The target was the dinitrogenase iron-molybdenum cofactor biosynthesis domain-containing protein from the Terrabacteria group.

Target sequence: MPERASEAVLVCLPVGPGRTVGHSWGKAERVALASVRDGAVLTWDERDVGWDRSHDAGTHGSHHARIVRFLREHAVEAVAASHMGPPMEHTLERLGVAVLLGVDGDGEAAAVSAAARVRAGGAPAR

Starting minibinder sequence: MSLLEKIKEKLESIEPESEEEKENQKEIWEYVSLVFPEEVKEGKLEQEFNFFKLKVDGEEISIERN

The predicted pose of the binder on its target:
Amino acid sequence: MPERASEAVLVCLPVGPGRTVGHSWGKAERVALASVRDGAVLTWDERDVGWDRSHDAGTHGSHHARIVRFLREHAVEAVAASHMGPPMEHTLERLGVAVLLGVDGDGEAAAVSAAARVRAGGAPAR
Amino acid sequence: MSLLEKIKEKLESIEPESEEEKENQKEIWEYVSLVFPEEVKEGKLEQEFNFFKLKVDGEEISIERN
């Protein structure tokens, strides 16, 4: 049976102009969903998510819940971001989503790096 | 029945007053069940959401509309 380690890894990251890494995770206006295989980005799909407004306008609970729903709906396996607060980092750990922090610059490179953490640490159980 | 199952039933028993409430109910269940199963089992969870407040204290569950 084929091993899932050879399949593409779906990475989500805040994104700015020109496919650059956006600012902090919890206040992203726009994210990219990047599928990565063998060190290459296969697809790049950007979504307006409005987490900046959700962060400021509602409760923290609903803001985090919305992010969790988004990640689950898209089967995201890893995230990359410049910064993330500890509560959200713990949330992603409980979801089995790999987290790469401290990235900036080229978003495609960040996505490749985040995907590599999934393969090095093993795939999520499901 | 587990406390998580009771939370699910209690959430589902609330008739939503808007599409936004209906979406918030789904979000709450998904979030709580995936992120806080241990806190629920321990009876130590209090979370406020846009349309509801959830509290688990021991074996008591309350879900109140904001």
């Amino acid at each position: 049976m084929p091993e899932r380690a050879s399949e593409a890894v779906l990475v989500c990251l805040p994104v700015g102009p020109g496919r650059t890494v956006g600012h902090s995770w919890g206040k992203a206006e726009r994210v990219a969903l990047a599928s990565v295989r063998d060190g290459a980005v296969l697809t790049w799909d950007e979504r307006d998510v409005g987490w900046d407004r959700s962060h400021d306008a509602g409760t923290h609970g609903s803001h985090h819940a919305r992010i969790v729903r988004f990640l689950r709906e898209h089967a995201v396996e890893a995230v990359a971001a410049s910064h993330m607060g500890p509560p959200m980092e713990h949330t992603l750990e409980r979801l089995g989503v790999a987290v790469l922090l401290g990235v900036d610059g080229d978003g495609e490179a960040a996505a490749v790096s985040a995907a590599a953490r999934v393969r090095a640490g093993g795939a999520p159980a499901r | 029945m587990s406390l998580l199952e009771k939370i699910k039933e209690k959430l589902e028993s609330i008739e939503p007053e808007s599409e936004e409430e209906k979406e918030n109910q789904k979000e709450i269940w998904e979030y709580v069940s995936l992120v806080f199963p241990e806190e629920v089992k321990e009876g130590k969870l209090e979370q406020e959401f846009n349309f509801f407040k959830l509290k688990v204290d021991g074996e008591e569950i309350s879900i109140e509309r904001n």

All structures and binding effects described here were computed, not measured.

Once the swap F49→K was made, the binder was predicted to grip the target far more loosely than the starting design, which served as the reference until a variant bettered it. In a binder loop, F49 had rested against G61 of a target helix, but with lysine no reliable bound arrangement emerged. Glycine leaves the backbone exposed, a surface that probably suited a flat ring better than a flexible, charged chain.

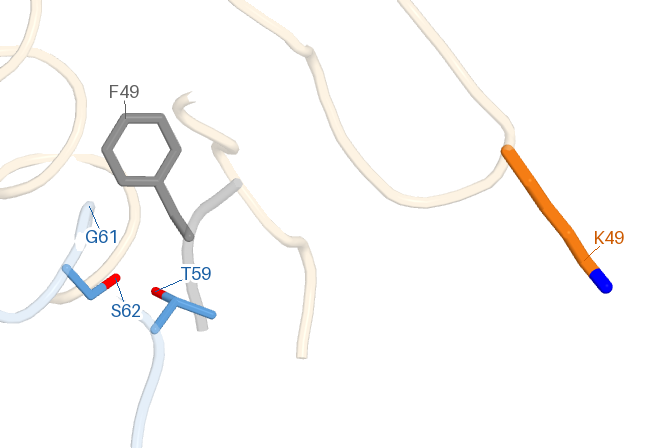
F49→K laid onto the reference pose, with the old side chain gray, the new one orange and target T59, G61 and S62 blue. These views use one predicted model apiece and draw its polar contacts as dashes; the text counts only contacts that most of the models share.

For the swap E39→W, predicted binding was greatly weakened relative to the reference. E39, on the binder's second helix, had formed a salt bridge with target R94, and the variant could not be placed on the target with confidence. Tryptophan removed the negative charge and added considerable bulk, either of which could have been responsible.

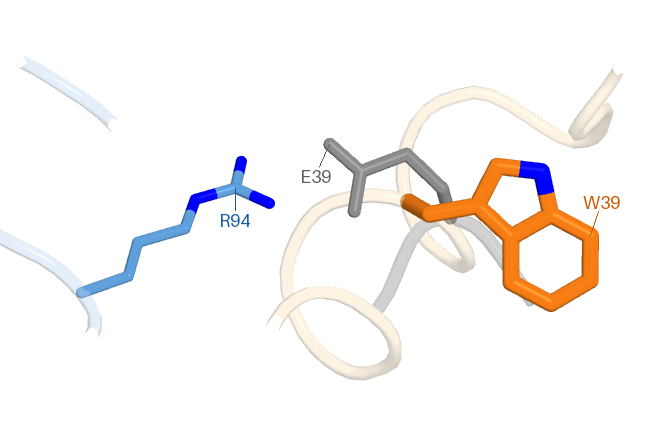
E39→W overlaid on the reference pose, beside target R94.

The complex between the target and the N50→F variant was modelled as less tight than the reference complex. Binder loop residue N50 had lain against target S62, hydrogen-bonding to target T59 and S62 through its backbone and to T59 through its side chain. Phenylalanine, which has no polar side-chain group, kept only the backbone bond to S62. A new backbone bond between binder E48 and target G61 apparently did not make up the loss.

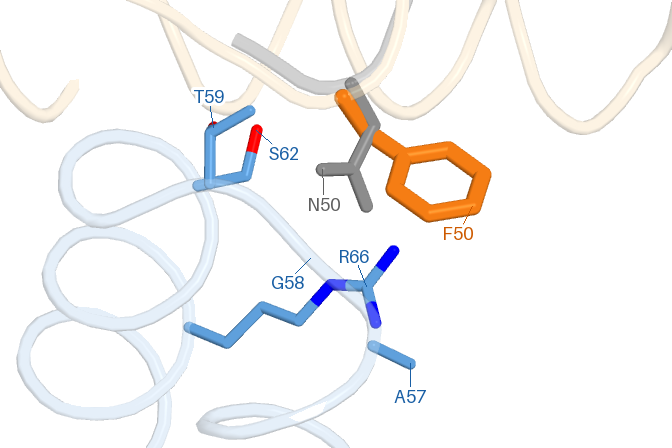
N50→F among target A57, G58, T59, S62 and R66.

With K26→N in place, the binder was expected to hold the target about as tightly as the reference did. K26, on the binder's second helix, had only grazed target R69, and asparagine made no lasting contact. There seemed to be little to lose at so peripheral a position, and the swap was not carried forward.

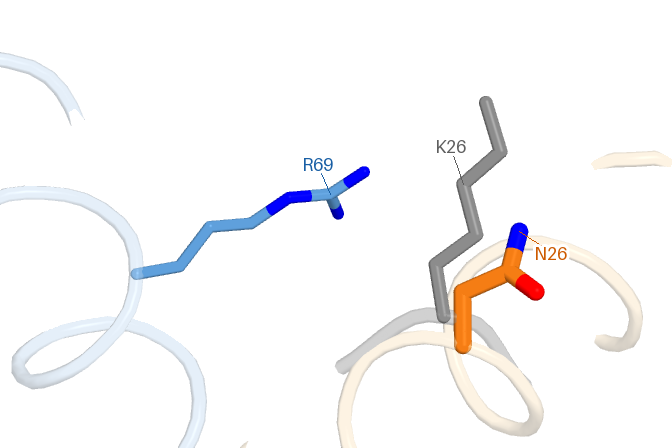
K26→N shown with target R69.

The prediction for V35→S was much weaker binding than the reference. V35, also on the binder's second helix, had nestled against target T91 and made a backbone hydrogen bond to target R94. The serine variant had no dependable docking position. Since serine offers the same backbone groups, the likelier cause was the loss of valine's branched, nonpolar surface.

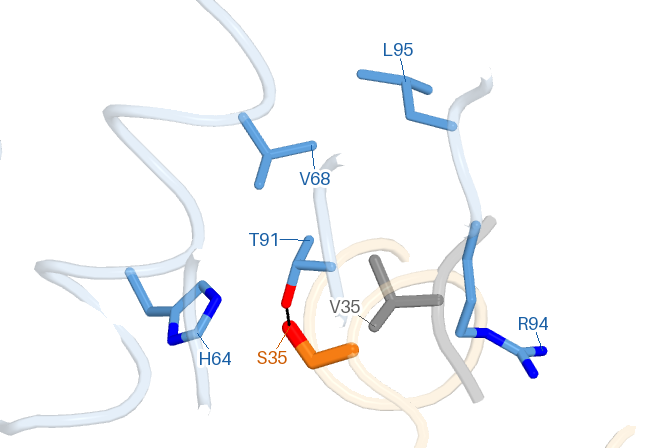
V35→S near target H64, V68, T91, R94 and L95.

The E30→Q variant formed a tighter predicted complex with the target than the reference did. On the binder's second helix, E30 had leaned on target R69 and formed a salt bridge with it, whereas Q30 lay against target R72. Glutamine is nearly the same shape but uncharged, so the result suggested that an acid was unnecessary here, perhaps because exposed salt bridges often barely repay the cost of shedding water. This variant became the reference.

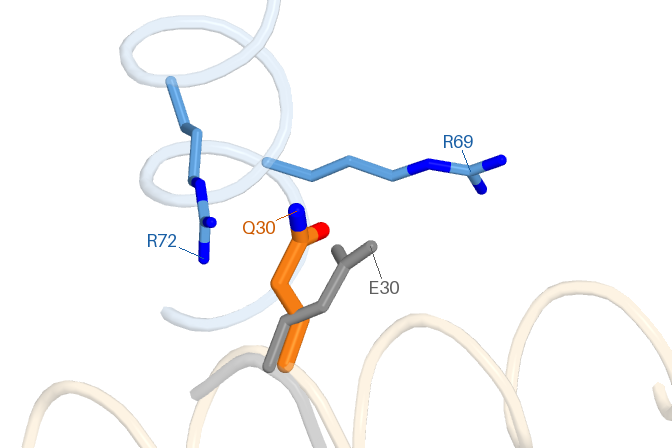
E30→Q with target R69 and R72.

Once Y31→F was added, the binder's computed grip was far looser than that of the new reference. Y31, on the binder's second helix, had fitted against H64, A65 and V68 of a target helix, and with phenylalanine the binding mode became uncertain. Only a hydroxyl had been removed. That pointed to a role for this group, although the contacts revealed no hydrogen bond to explain it.

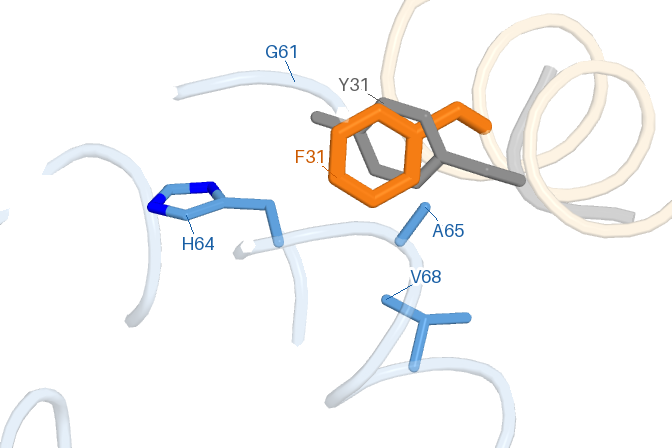
Y31→F beside target G61, H64, A65 and V68.

For V35→E, the computed verdict was a large loss of binding relative to the reference. Valine's contacts with target T91 and R94 gave way to a complex too uncertain to interpret. An acid might seem a natural partner for the nearby arginine, but, as with serine, the position appeared to need nonpolar packing more than a polar group.

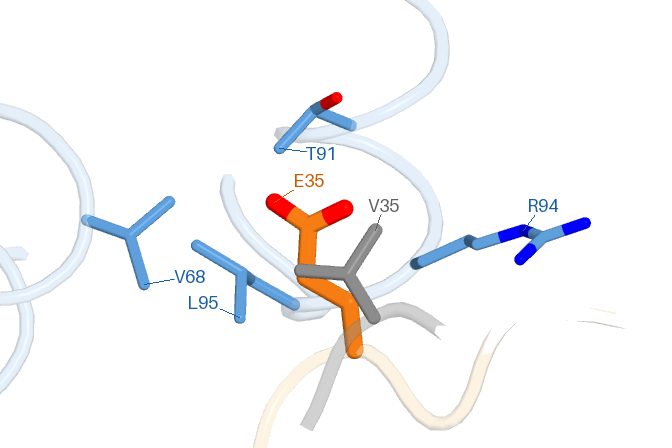
V35→E superimposed on the reference pose, with target V68, T91, R94 and L95.

The variant carrying both E27→V and F49→Y was predicted to bind the target far less tightly than the reference. In the reference, E27 on the binder's second helix lay against target R66 and R69 and formed salt bridges with them, while binder F49 covered target G61. No trustworthy placement was found for the variant. Valine is a poor helix former, and tyrosine's hydroxyl might have crowded the loop contact, but the two effects could not be separated.

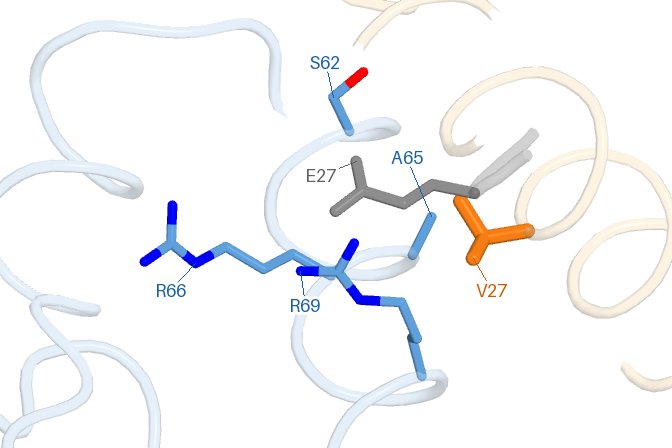
E27→V with target S62, A65, R66 and R69.

After L34→M and F36→N were made together, the binder was expected to hold the target much more loosely than the reference did. On the binder's second helix, L34 had pressed against target R72 and L95, while F36 had merely brushed target R94. The variant did not settle convincingly on the target. Methionine may have fitted less snugly, or losing the aromatic ring may have disturbed the binder's own fold; neither swap was tested alone.

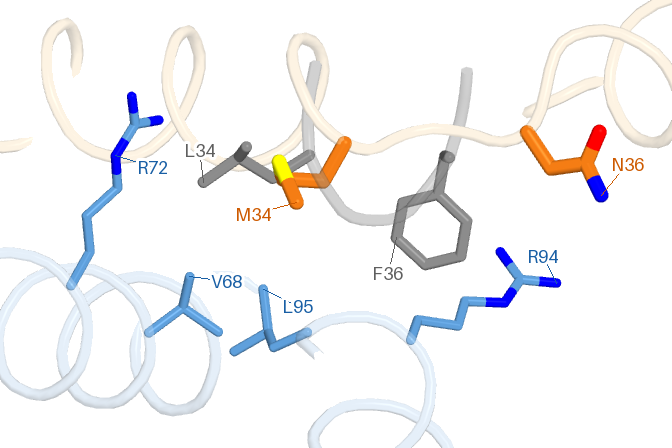
L34→M and F36→N laid onto the reference pose, near target V68, R72, R94 and L95.

For the pair E23→R and E39→D, modelled binding was sharply weakened relative to the reference. Both glutamates sat on the binder's second helix, E23 forming a salt bridge with target R69 and E39 with target R94. R23 made no stable contact, and D39 scarcely reached R94. Like charges probably kept R23 from R69, while aspartate, a carbon shorter than glutamate, seemed to have the charge without the reach. Either loss could have dominated.

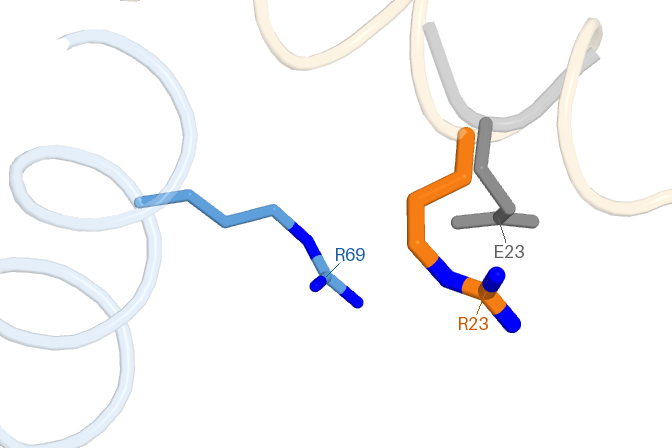
E23→R shown with target R69.

The complex of the target with the F49→L variant was computed to be far weaker than the reference complex. The ring's contact with target G61 was gone, and no clear binding mode replaced it. Leucine is nonpolar too, but branched rather than flat, which suggested that this loop position depended on shape as well as hydrophobicity.

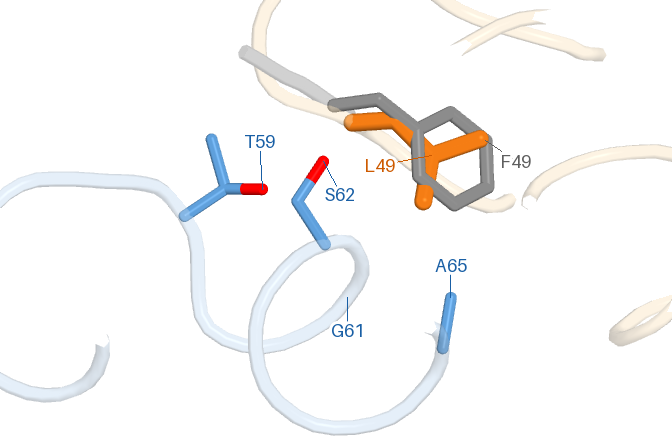
F49→L near target T59, G61, S62 and A65.

When V35→S was made again, now alongside Q30, the binder was predicted to grip far more loosely than the reference. Without valine's packing against target T91, the binder's position was once more unresolved. The gain from Q30 evidently had not made this contact dispensable.

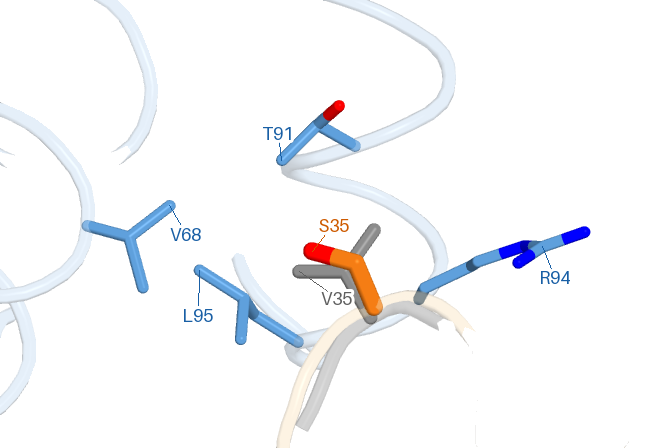
V35→S overlaid on the reference pose, with target V68, T91, R94 and L95.

The prediction for F49→Q was a steep fall in binding relative to the reference. A flexible amide replaced the ring that had covered target G61, and the variant lacked a credible bound structure. Charged, aliphatic and neutral polar replacements had now fared alike, consistent with a need for an aromatic face against the target's backbone.

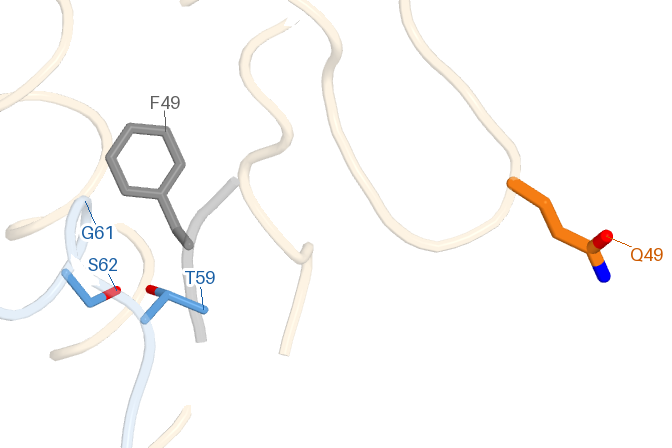
F49→Q superimposed on the reference pose, beside target T59, G61 and S62.

The target and the E27→L variant formed a tighter modelled complex than the reference pair. Leucine gave up glutamate's salt bridges to target R66 and R69, yet still lay against both residues and also reached target A65. Elsewhere, binder L34 lost touch with target L95. Arginine has a nonpolar stem beneath its charged tip, and these stems, together with alanine's methyl group, plausibly offered a hydrophobic patch that suited leucine. The variant, carrying L27 and Q30, became the reference.

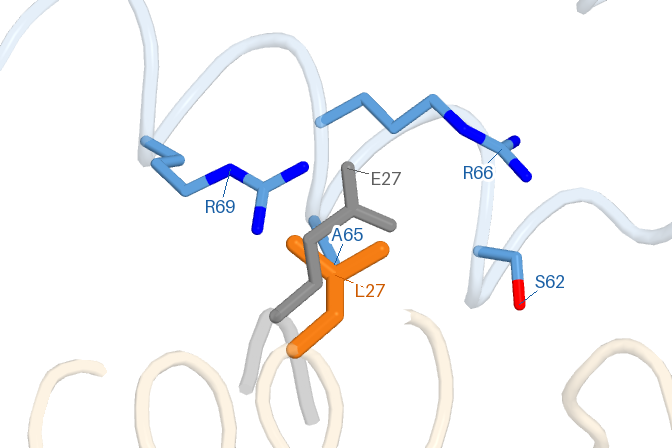
E27→L among target S62, A65, R66 and R69.

Once Y31→L was introduced, the binder's expected hold on the target was far looser than the reference's. Leucine touched target H64, A65 and V68 just as tyrosine had, so the contact partners alone did not explain the drop. Taken with the phenylalanine result, it suggested that the whole tyrosine side chain mattered, and that merely being nonpolar was not enough.

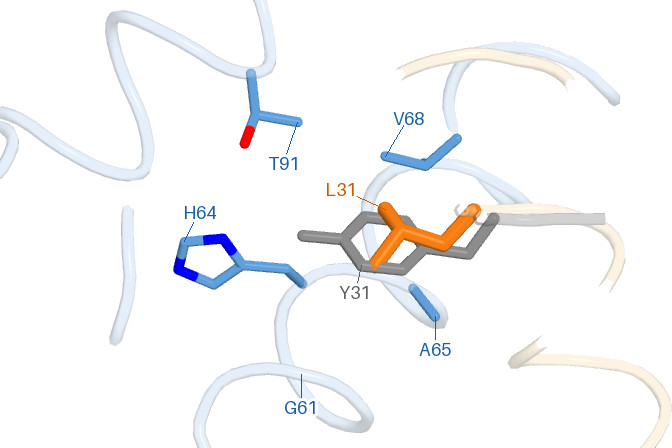
Y31→L with target G61, H64, A65, V68 and T91.

For K26→E combined with N50→D, predicted binding was improved relative to the reference. Binder position 26 made no persistent target contact before or after. D50, close to asparagine in shape, preserved the hydrogen bonds to target T59 and S62 and the packing against S62, and added a salt bridge to target R66. Binder L27 also gained contact with S62. The new bridge was a plausible cause, but E26 might have helped through longer-range attraction to the target's arginines, and neither swap was isolated. Both were kept.

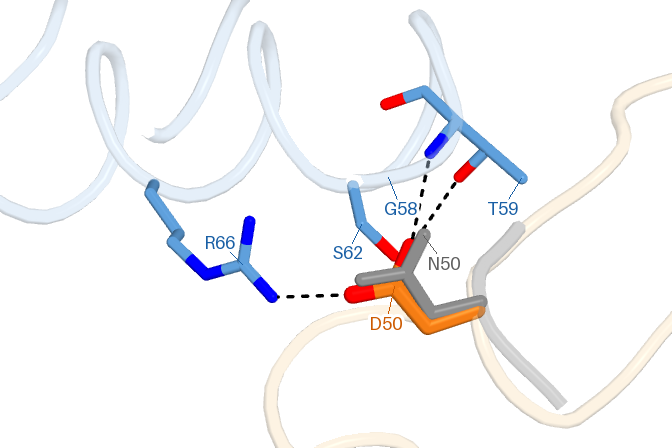
N50→D beside target G58, T59, S62 and R66.

The best design overall thus carried K26→E, E27→L, E30→Q and N50→D. It was predicted to bind far better than the starting design, and its interface was modelled with confidence.

Final sequence: MSLLEKIKEKLESIEPESEEEKENQELIWQYVSLVFPEEVKEGKLEQEFDFFKLKVDGEEISIERN

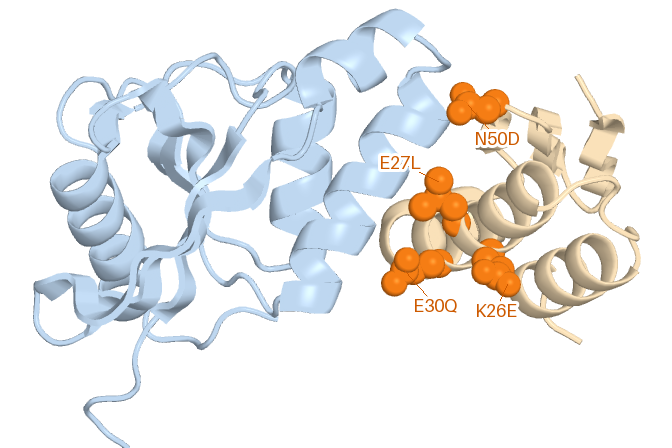
The whole final complex, with the target pale blue, the binder pale orange and the side chains that differ from the start as orange spheres.

Against this target, the predictions favored a binder whose second helix and nearby loop combined close packing with well-placed acids. The positions that appeared to carry the interface were binder Y31 against target H64, A65 and V68, binder V35 against target V68 and T91, and binder F49 over target G61. They called for tyrosine, a compact nonpolar side chain and a flat aromatic ring, respectively. Facing the target's arginines, the models preferred leucine at binder position 27 and neutral glutamine at 30, which rested on target R69 in the final complex. Binder L34 stayed against target R72, though it was only varied as part of a pair.

The favored design placed acids at binder E23, E39 and D50, paired with target R69, R94 and R66 respectively, with position 50 suiting a short side chain that could also hydrogen-bond to target T59. Binder E26 had no direct partner, and the hydrogen bonds from binder N24 to target S62 and from binder E48 to target T59 persisted without either residue being varied. The predictions argued against polar residues at binder position 35, bulky aromatics at 39 or 50, reversing the charge at 23 while shortening the acid at 39, and even seemingly mild replacements of Y31 or F49.